User: The target is a Rieske (2Fe-2S) domain protein from Jonesia, and the design is an 85-residue minibinder.

Target sequence: MSLVLDTPLLSETATVCRVSDLEPGWGVAALLDWGSVALFRTVTGEVFAVDHRCACCGASVVARGIVGDRLVAGVRVPTVACPLHKHVFRLDTGECLTGAPAALPTVTVSVDGDDITIHRPSSV

Starting binder: MPEITPETFYAILNKKEKKNKEAILKLALKLIKENPGSPEMIVLELIRKLNGGSATIAIPRRNIDAAWEAIKALVKAYEEEKKKQ

Backbone model:
């Protein structure tokens, strides 16, 4: 009989807050058992989750980033700028719009009613 | 689980037995060194430790800032007290 099943496993999902807890334009960090996530709510009510660790500098500062938007191929997309080096990342894809080679990893988030649930990425 | 606010964080830490309080303050010092510029990581990891390792919910920025100011003051007082020993 194996006792391996008594070892804790990483959570697949975690309900971390409600949409009403998020102020549009202000990021909020959440700490999960597998990593840290920055959550953002746009003025249109969309919720995005990205890695809290900046892809360009490695500092865990993204939740303090400056929220904005940019026109990309005629479409207005929400963005966050790293507060340390000012690189700008799309919140929907993580693509850097300011020339850094690394994308900011996105994290799957779902909203059920007003509850925000973060889903553990397969890479972790 | 009780709501995590600056007031509840400060109250929880101050109610710990002296030995456990010292361990939390030593952890705070380690987190400060490891997370320059990231009050979120410092505050959230300490809250997770105080809550027995449970996953942390998201905490508004202003509450992170208030807890961070409290942590800095407590760590400063701890370091000053250690110097007198």
């Amino acid at each position: 009989m194996s006792l391996v099943l008594d070892t804790p496993l990483l959570s697949e999902t975690a309900t971390v807050c409600r949409v009403s807890d998020l102020e549009p334009g202000w990021g909020v960090a959440a700490l999960l058992d597998w990593g840290s996530v920055a959550l953002f709510r746009t003025v249109t009510g969309e919720v995005f989750a990205v890695d809290h660790r900046c892809a360009c500098c490695g500092a865990s500062v993204v939740a303090r980033g400056i929220v904005g938007d940019r026109l990309v191929a005629g479409v207005r997309v929400p963005t966050v700028a790293c507060p340390l080096h000012k690189h700008v990342f799309r919140l929907d894809t993580g693509e850097c719009l300011t020339g850094a080679p690394a994308a900011l990893p996105t994290v799957t988030v779902s909203v059920d009613g007003d509850d925000i649930t973060i889903h553990r990425p397969s890479s972790v | 689980m009780p709501e995590i606010t600056p007031e509840t964080f400060y109250a929880i830490l101050n109610k710990k037995e002296k030995k456990n309080k010292e361990a939390i303050l030593k952890l705070a010092l380690k987190l400060i060194k490891e997370n320059p510029g990231s009050p979120e990581m410092i505050v959230l990891e300490l809250i997770r430790k105080l809550n027995g390792g449970s996953a942390t919910i998201a905490i508004p920025r202003r509450n992170i800032d208030a807890a961070w100011e409290a942590i800095k003051a407590l760590v400063k007082a701890y370091e000053e007290e250690k110097k007198k020993q």

What does the site look like?

Expert: Target strands supply A14 to C17, V28 to L32 and S36, a largely nonpolar surface. A helix contributes D21, and loops add E23, W26, H52, S60 and R64, among others. All structures and binding effects here are computed, not measured. Each step is compared with the parent sequence, the best design so far.

User: What does S38Q do? This binder loop serine hydrogen-bonds to the backbone of target S60.

Expert: It is predicted to be neutral, so the parent stays. Glutamine keeps the bond and touches target A59, while binder M41 and R61 each lose a contact. Gains and losses may cancel.

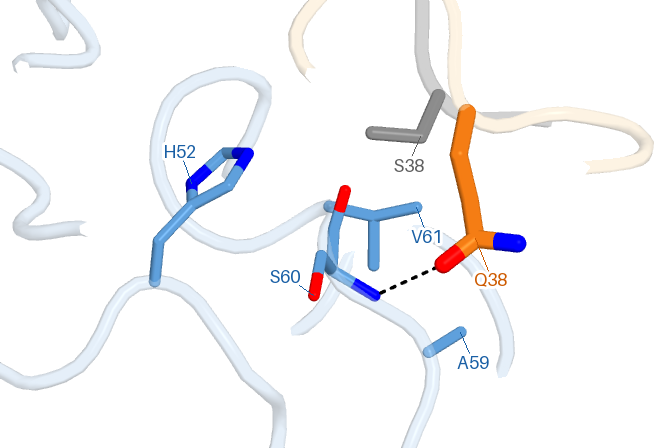
S38Q beside target H52, A59, S60 and V61, with the old side chain gray, the new one orange and target residues blue. Dashes in these pictures mark polar contacts in a single prediction; only those that persist from model to model count as bonds in the text.

User: And E40I, in helix 3? The glutamate lies against target A29 and H52 and forms a salt bridge with target R64.

Expert: Binding is predicted to weaken sharply, and no reliable pose emerges. Isoleucine cannot pair with arginine's positive charge, which probably matters here. E40 stays.

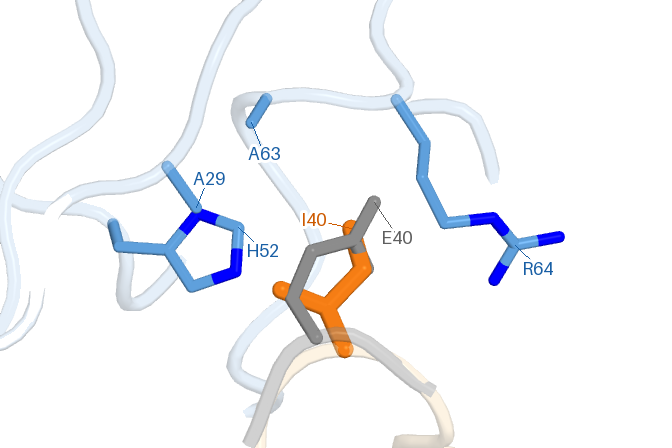
E40I with target A29, H52 and R64.

User: Binder A58, in strand 1, touches target C17 and A30. How does A58L fare?

Expert: Predicted binding is about the same, and alanine is retained. Leucine also reaches target V16 and V28, so there seems to be room, but filling it brings no evident benefit.

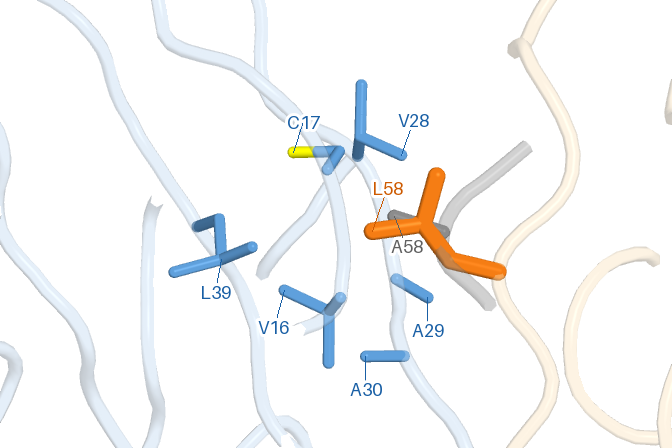
A58L among target V16, C17, V28 and A30.

User: What about R48A? This helix 3 arginine rests on target L31 and hydrogen-bonds to the target's L32 backbone.

Expert: The substitution is predicted to be neutral and is not adopted. Alanine loses the bond and only grazes L31, suggesting that the arginine's contacts contribute little.

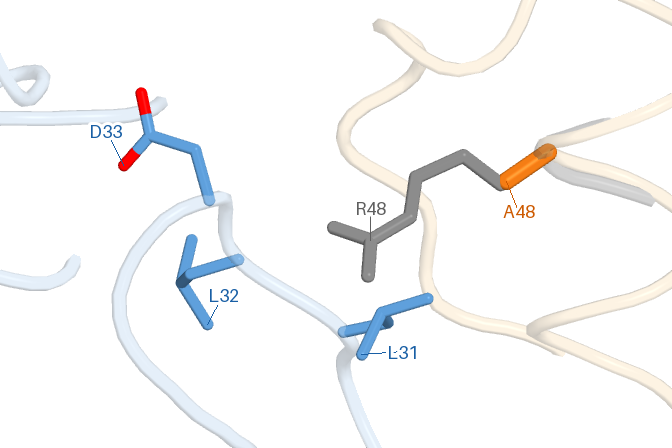
R48A near target L31, L32 and D33.

User: What if S38P replaces the serine that bonds to target S60?

Expert: That is predicted to weaken binding, so serine remains. Proline contacts target V61 and R64 instead. It cannot donate a hydrogen bond and it stiffens the loop, either of which could be costly.

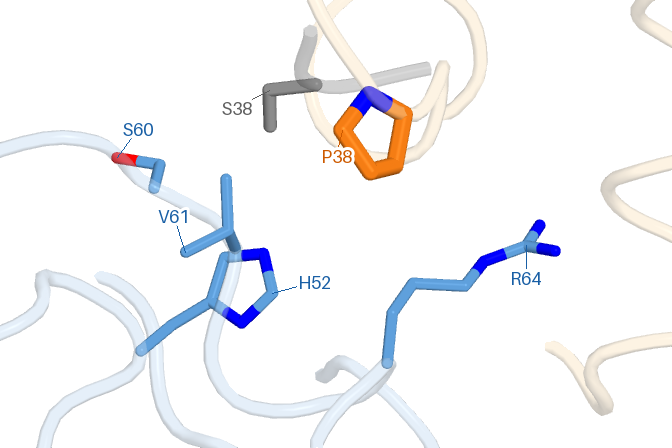
S38P with target S60, V61 and R64.

User: Binder D65, in helix 4, forms a salt bridge with target R64. What happens with D65E?

Expert: The prediction is deleterious, and D65 stays. The longer glutamate keeps the bridge, while binder A58 loses target C17. A small shift in docking is possible, but the contacts offer no clear explanation.

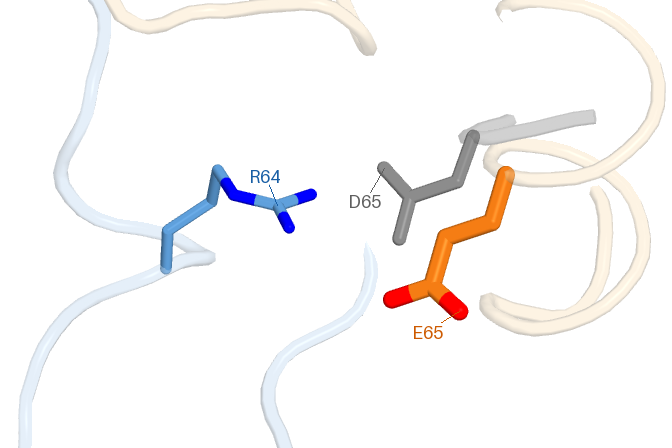
D65E opposite target R64.

User: And M41N? This helix 3 methionine nestles against target S36, H52 and S60.

Expert: It is predicted to be strongly deleterious and is dropped. Asparagine makes just a hydrogen bond to S60. A short polar side chain probably cannot fill the space that flexible, nonpolar methionine occupies.

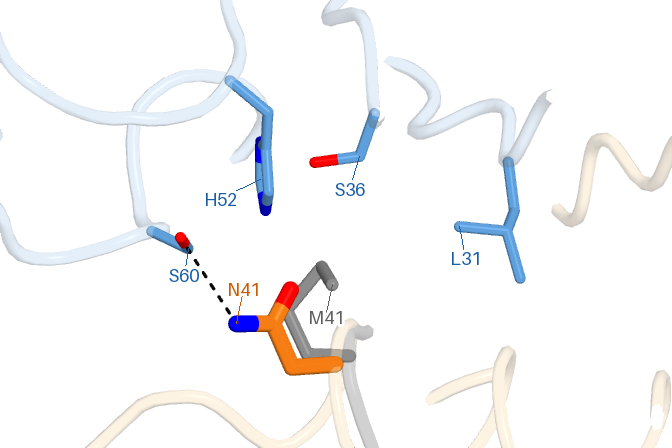
M41N among target S36, H52 and S60.

User: Binder E3, in a loop near the N-terminus, has no consistent target contact. What does E3F do?

Expert: It is predicted to strengthen binding, and this variant becomes the parent sequence. Phenylalanine settles against target C17, D21 and V28. Hydrogen bonds also appear from binder G37 to target R64, binder E40 to target H52, and binder I59 to target A29, although binder A58 and R61 give up some contacts. The ring likely covers a partly nonpolar patch and helps seat the whole binder.

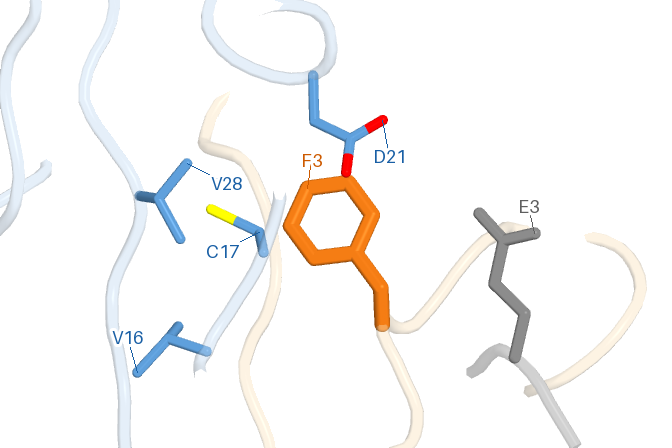
E3F with target C17, D21 and V28, with the old binder laid onto the new pose.

User: How about I59V, in strand 1? The isoleucine's backbone hydrogen-bonds to that of target A29.

Expert: Weaker binding is predicted, so I59 is kept. Valine only brushes target V28 and A29, the backbone bond disappears, and binder F3 leaves target C17 and V28. Isoleucine's extra carbon may help position the strand.

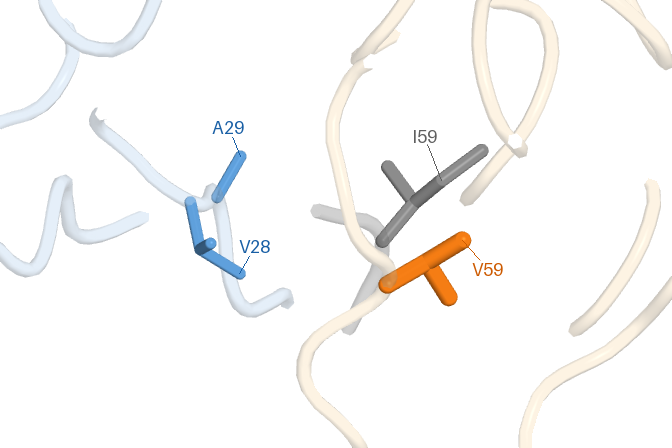
I59V beside target V28 and A29.

User: Binder E45, in helix 3, leans on target L31. What follows from E45A?

Expert: The substitution is predicted to weaken binding greatly and is discarded. Alanine hardly reaches L31, and binder F3, G37 and E40 each lose a contact. Glutamate's carbon chain may help cover the leucine, though the contacts only partly explain so large an effect.

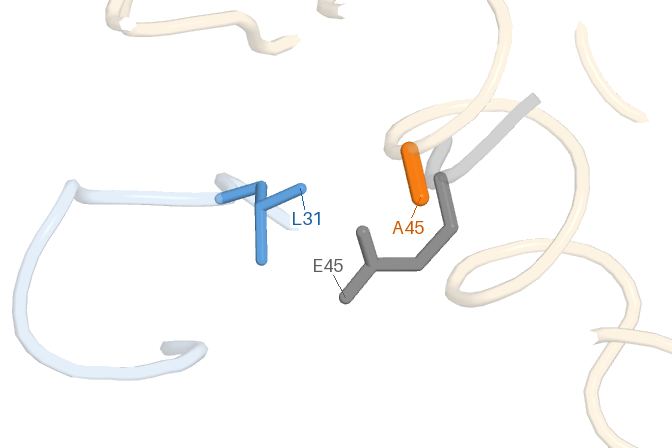
E45A next to target L31.

User: What about F3W, where the phenylalanine touches target C17, D21 and V28?

Expert: This step is predicted to be deleterious, leaving F3 in place. Tryptophan keeps C17 and hydrogen-bonds to D21 but misses V28, and the three hydrogen bonds that arrived with F3 vanish. The larger ring probably seats the binder differently.

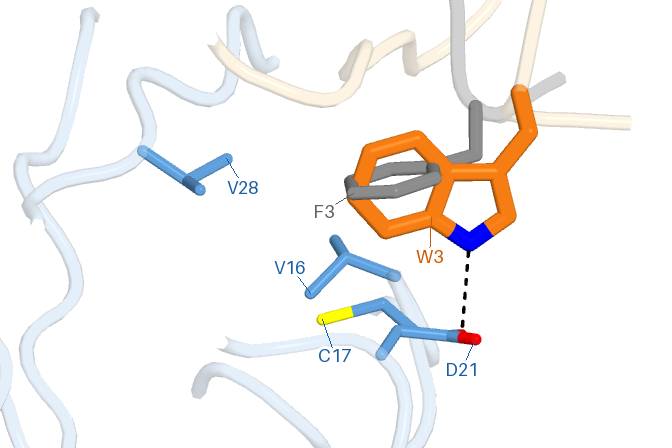
F3W with target C17, D21 and V28.

User: And R61D, in helix 4? The arginine lies against target W26 and R64, and this residue hydrogen-bonds to the target backbone at G27, R64 and G65.

Expert: It is predicted to weaken binding severely, with no dependable pose, so R61 stays. Aspartate might seem to suit target R64, but it probably lacks the reach to cover W26, and its side chain cannot donate bonds to backbone carbonyls.

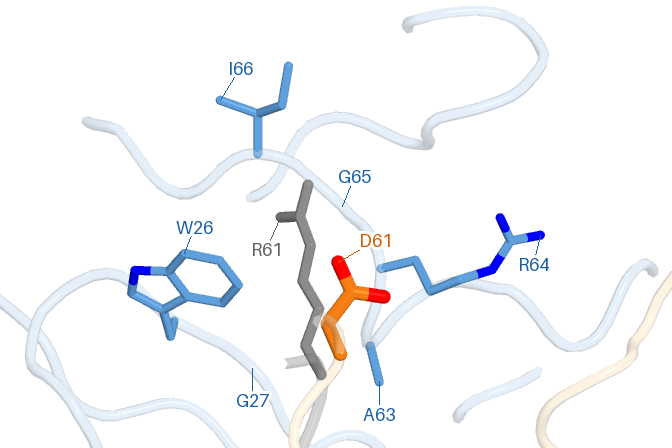
R61D near target W26, G27, R64 and G65.

User: In this parent, E40 touches target A29, hydrogen-bonds to target H52 and pairs with target R64. How does E40L fare?

Expert: The prediction is strongly deleterious, and the placement is uncertain. Leucine is similar in size but can make neither polar interaction, which is the likely cost. The parent is unchanged.

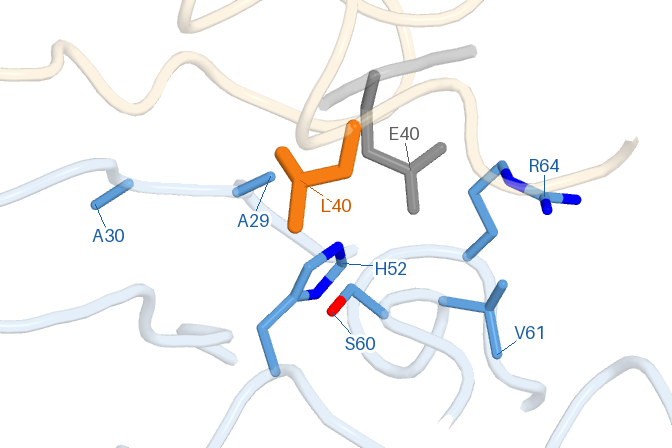
E40L with target A29, H52 and R64, with the variant laid onto the earlier design's pose.

User: What does S38E do to the serine's bond with the target S60 backbone?

Expert: Binding is predicted to weaken, so S38 remains. Glutamate keeps a bond and touches S60, but binder E40 loses its bond to target H52, and binder I64 leaves target R64. Since glutamine is tolerated, albeit in the earlier parent, a negative charge near E40 may be the problem.

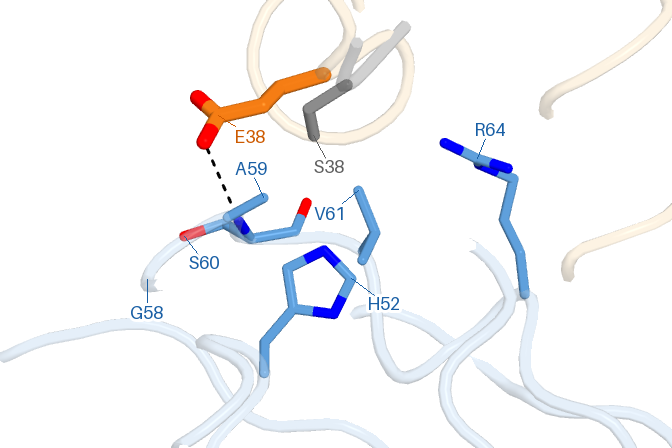
S38E near target H52, S60 and R64.

User: And E40M, replacing the glutamate that meets target A29, H52 and R64?

Expert: It is predicted to weaken binding drastically, without a trustworthy pose, and is set aside. Flexible methionine fares like isoleucine and leucine, which points to the missing carboxylate more than to shape.

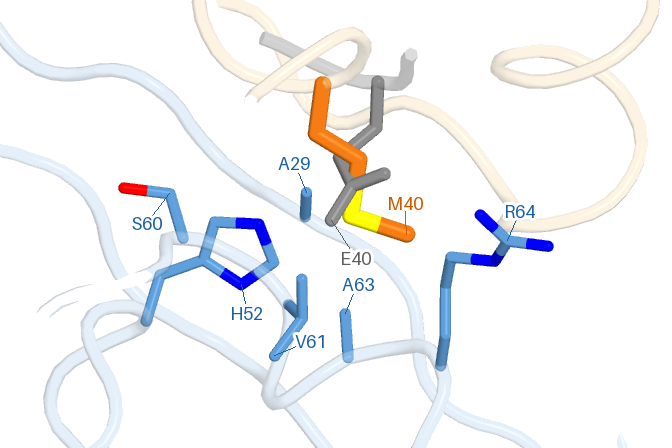
E40M with target A29, H52 and R64.

User: Binder L44, in helix 3, sits on target A29 and L31. What about L44V?

Expert: The substitution is predicted to be highly deleterious, and the binder cannot be placed with confidence. Valine is shorter and less suited to helices, so it may leave a gap over this nonpolar patch. L44 stays.

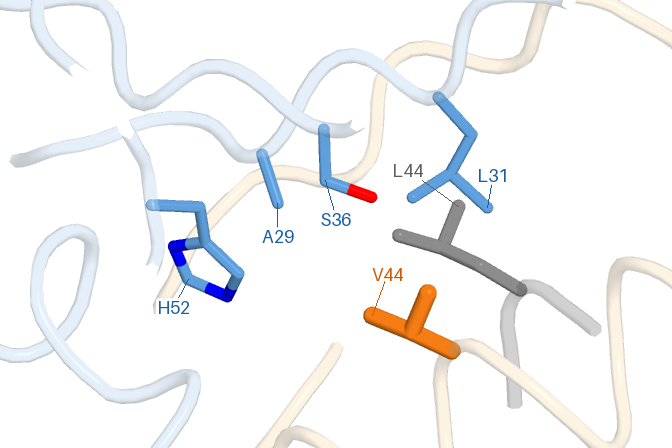
L44V facing target A29 and L31.

User: And I57V, in strand 1? The isoleucine shares a backbone hydrogen bond with target L31.

Expert: It is predicted to be beneficial and joins the parent sequence. Valine keeps the same bond, so the contacts do not explain the gain. A smaller side chain may let the strand settle more comfortably.

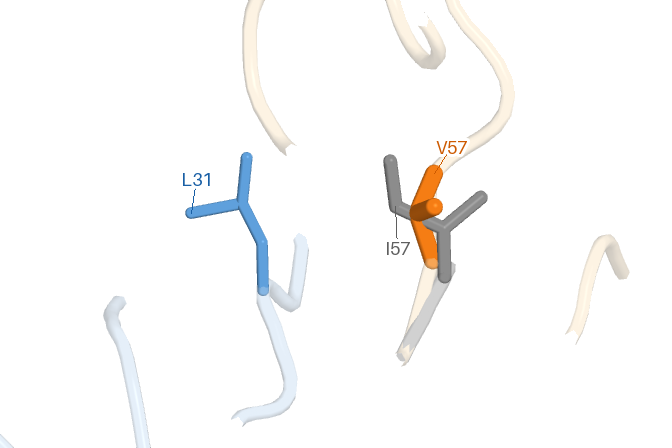
I57V beside target L31.

User: Which design comes out best overall?

Expert: The one carrying E3F and I57V. It is predicted to bind more strongly than the start, and its interface is modelled with confidence.

Final binder: MPFITPETFYAILNKKEKKNKEAILKLALKLIKENPGSPEMIVLELIRKLNGGSATVAIPRRNIDAAWEAIKALVKAYEEEKKKQ

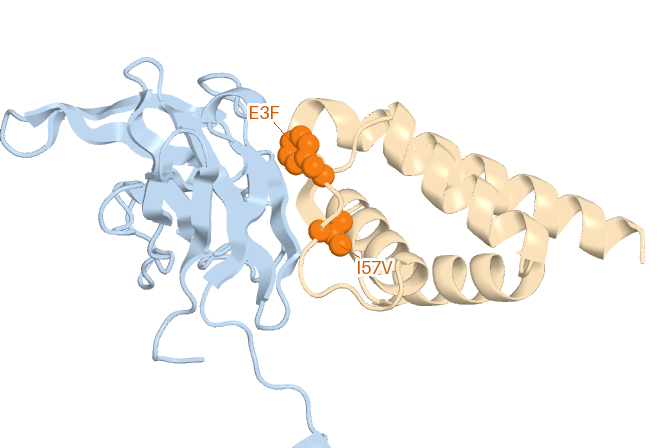
The whole final complex, with the target pale blue, the binder pale orange and the side chains that differ from the start as orange spheres.

User: So what does this target want from a binder?

Expert: The predictions favor a helix carrying glutamate at 40 for target H52 and R64, methionine at 41 against target S36, H52 and S60, and L44 and E45 long enough to cover target L31. Alongside it, a binder strand pairs with the backbone of target L31 and A29, with valine preferred at 57 and isoleucine at 59. Binder R61 reaches target W26 and the nearby backbone, while F3 covers target C17, D21 and V28.

Binder positions 48 and 58 appear more forgiving, and 38 accepts serine or glutamine. The predictions argue against nonpolar residues at 40, shorter side chains at 41, 44, 45 and 59, aspartate at 61, proline or glutamate at 38, glutamate at 65 and tryptophan at 3.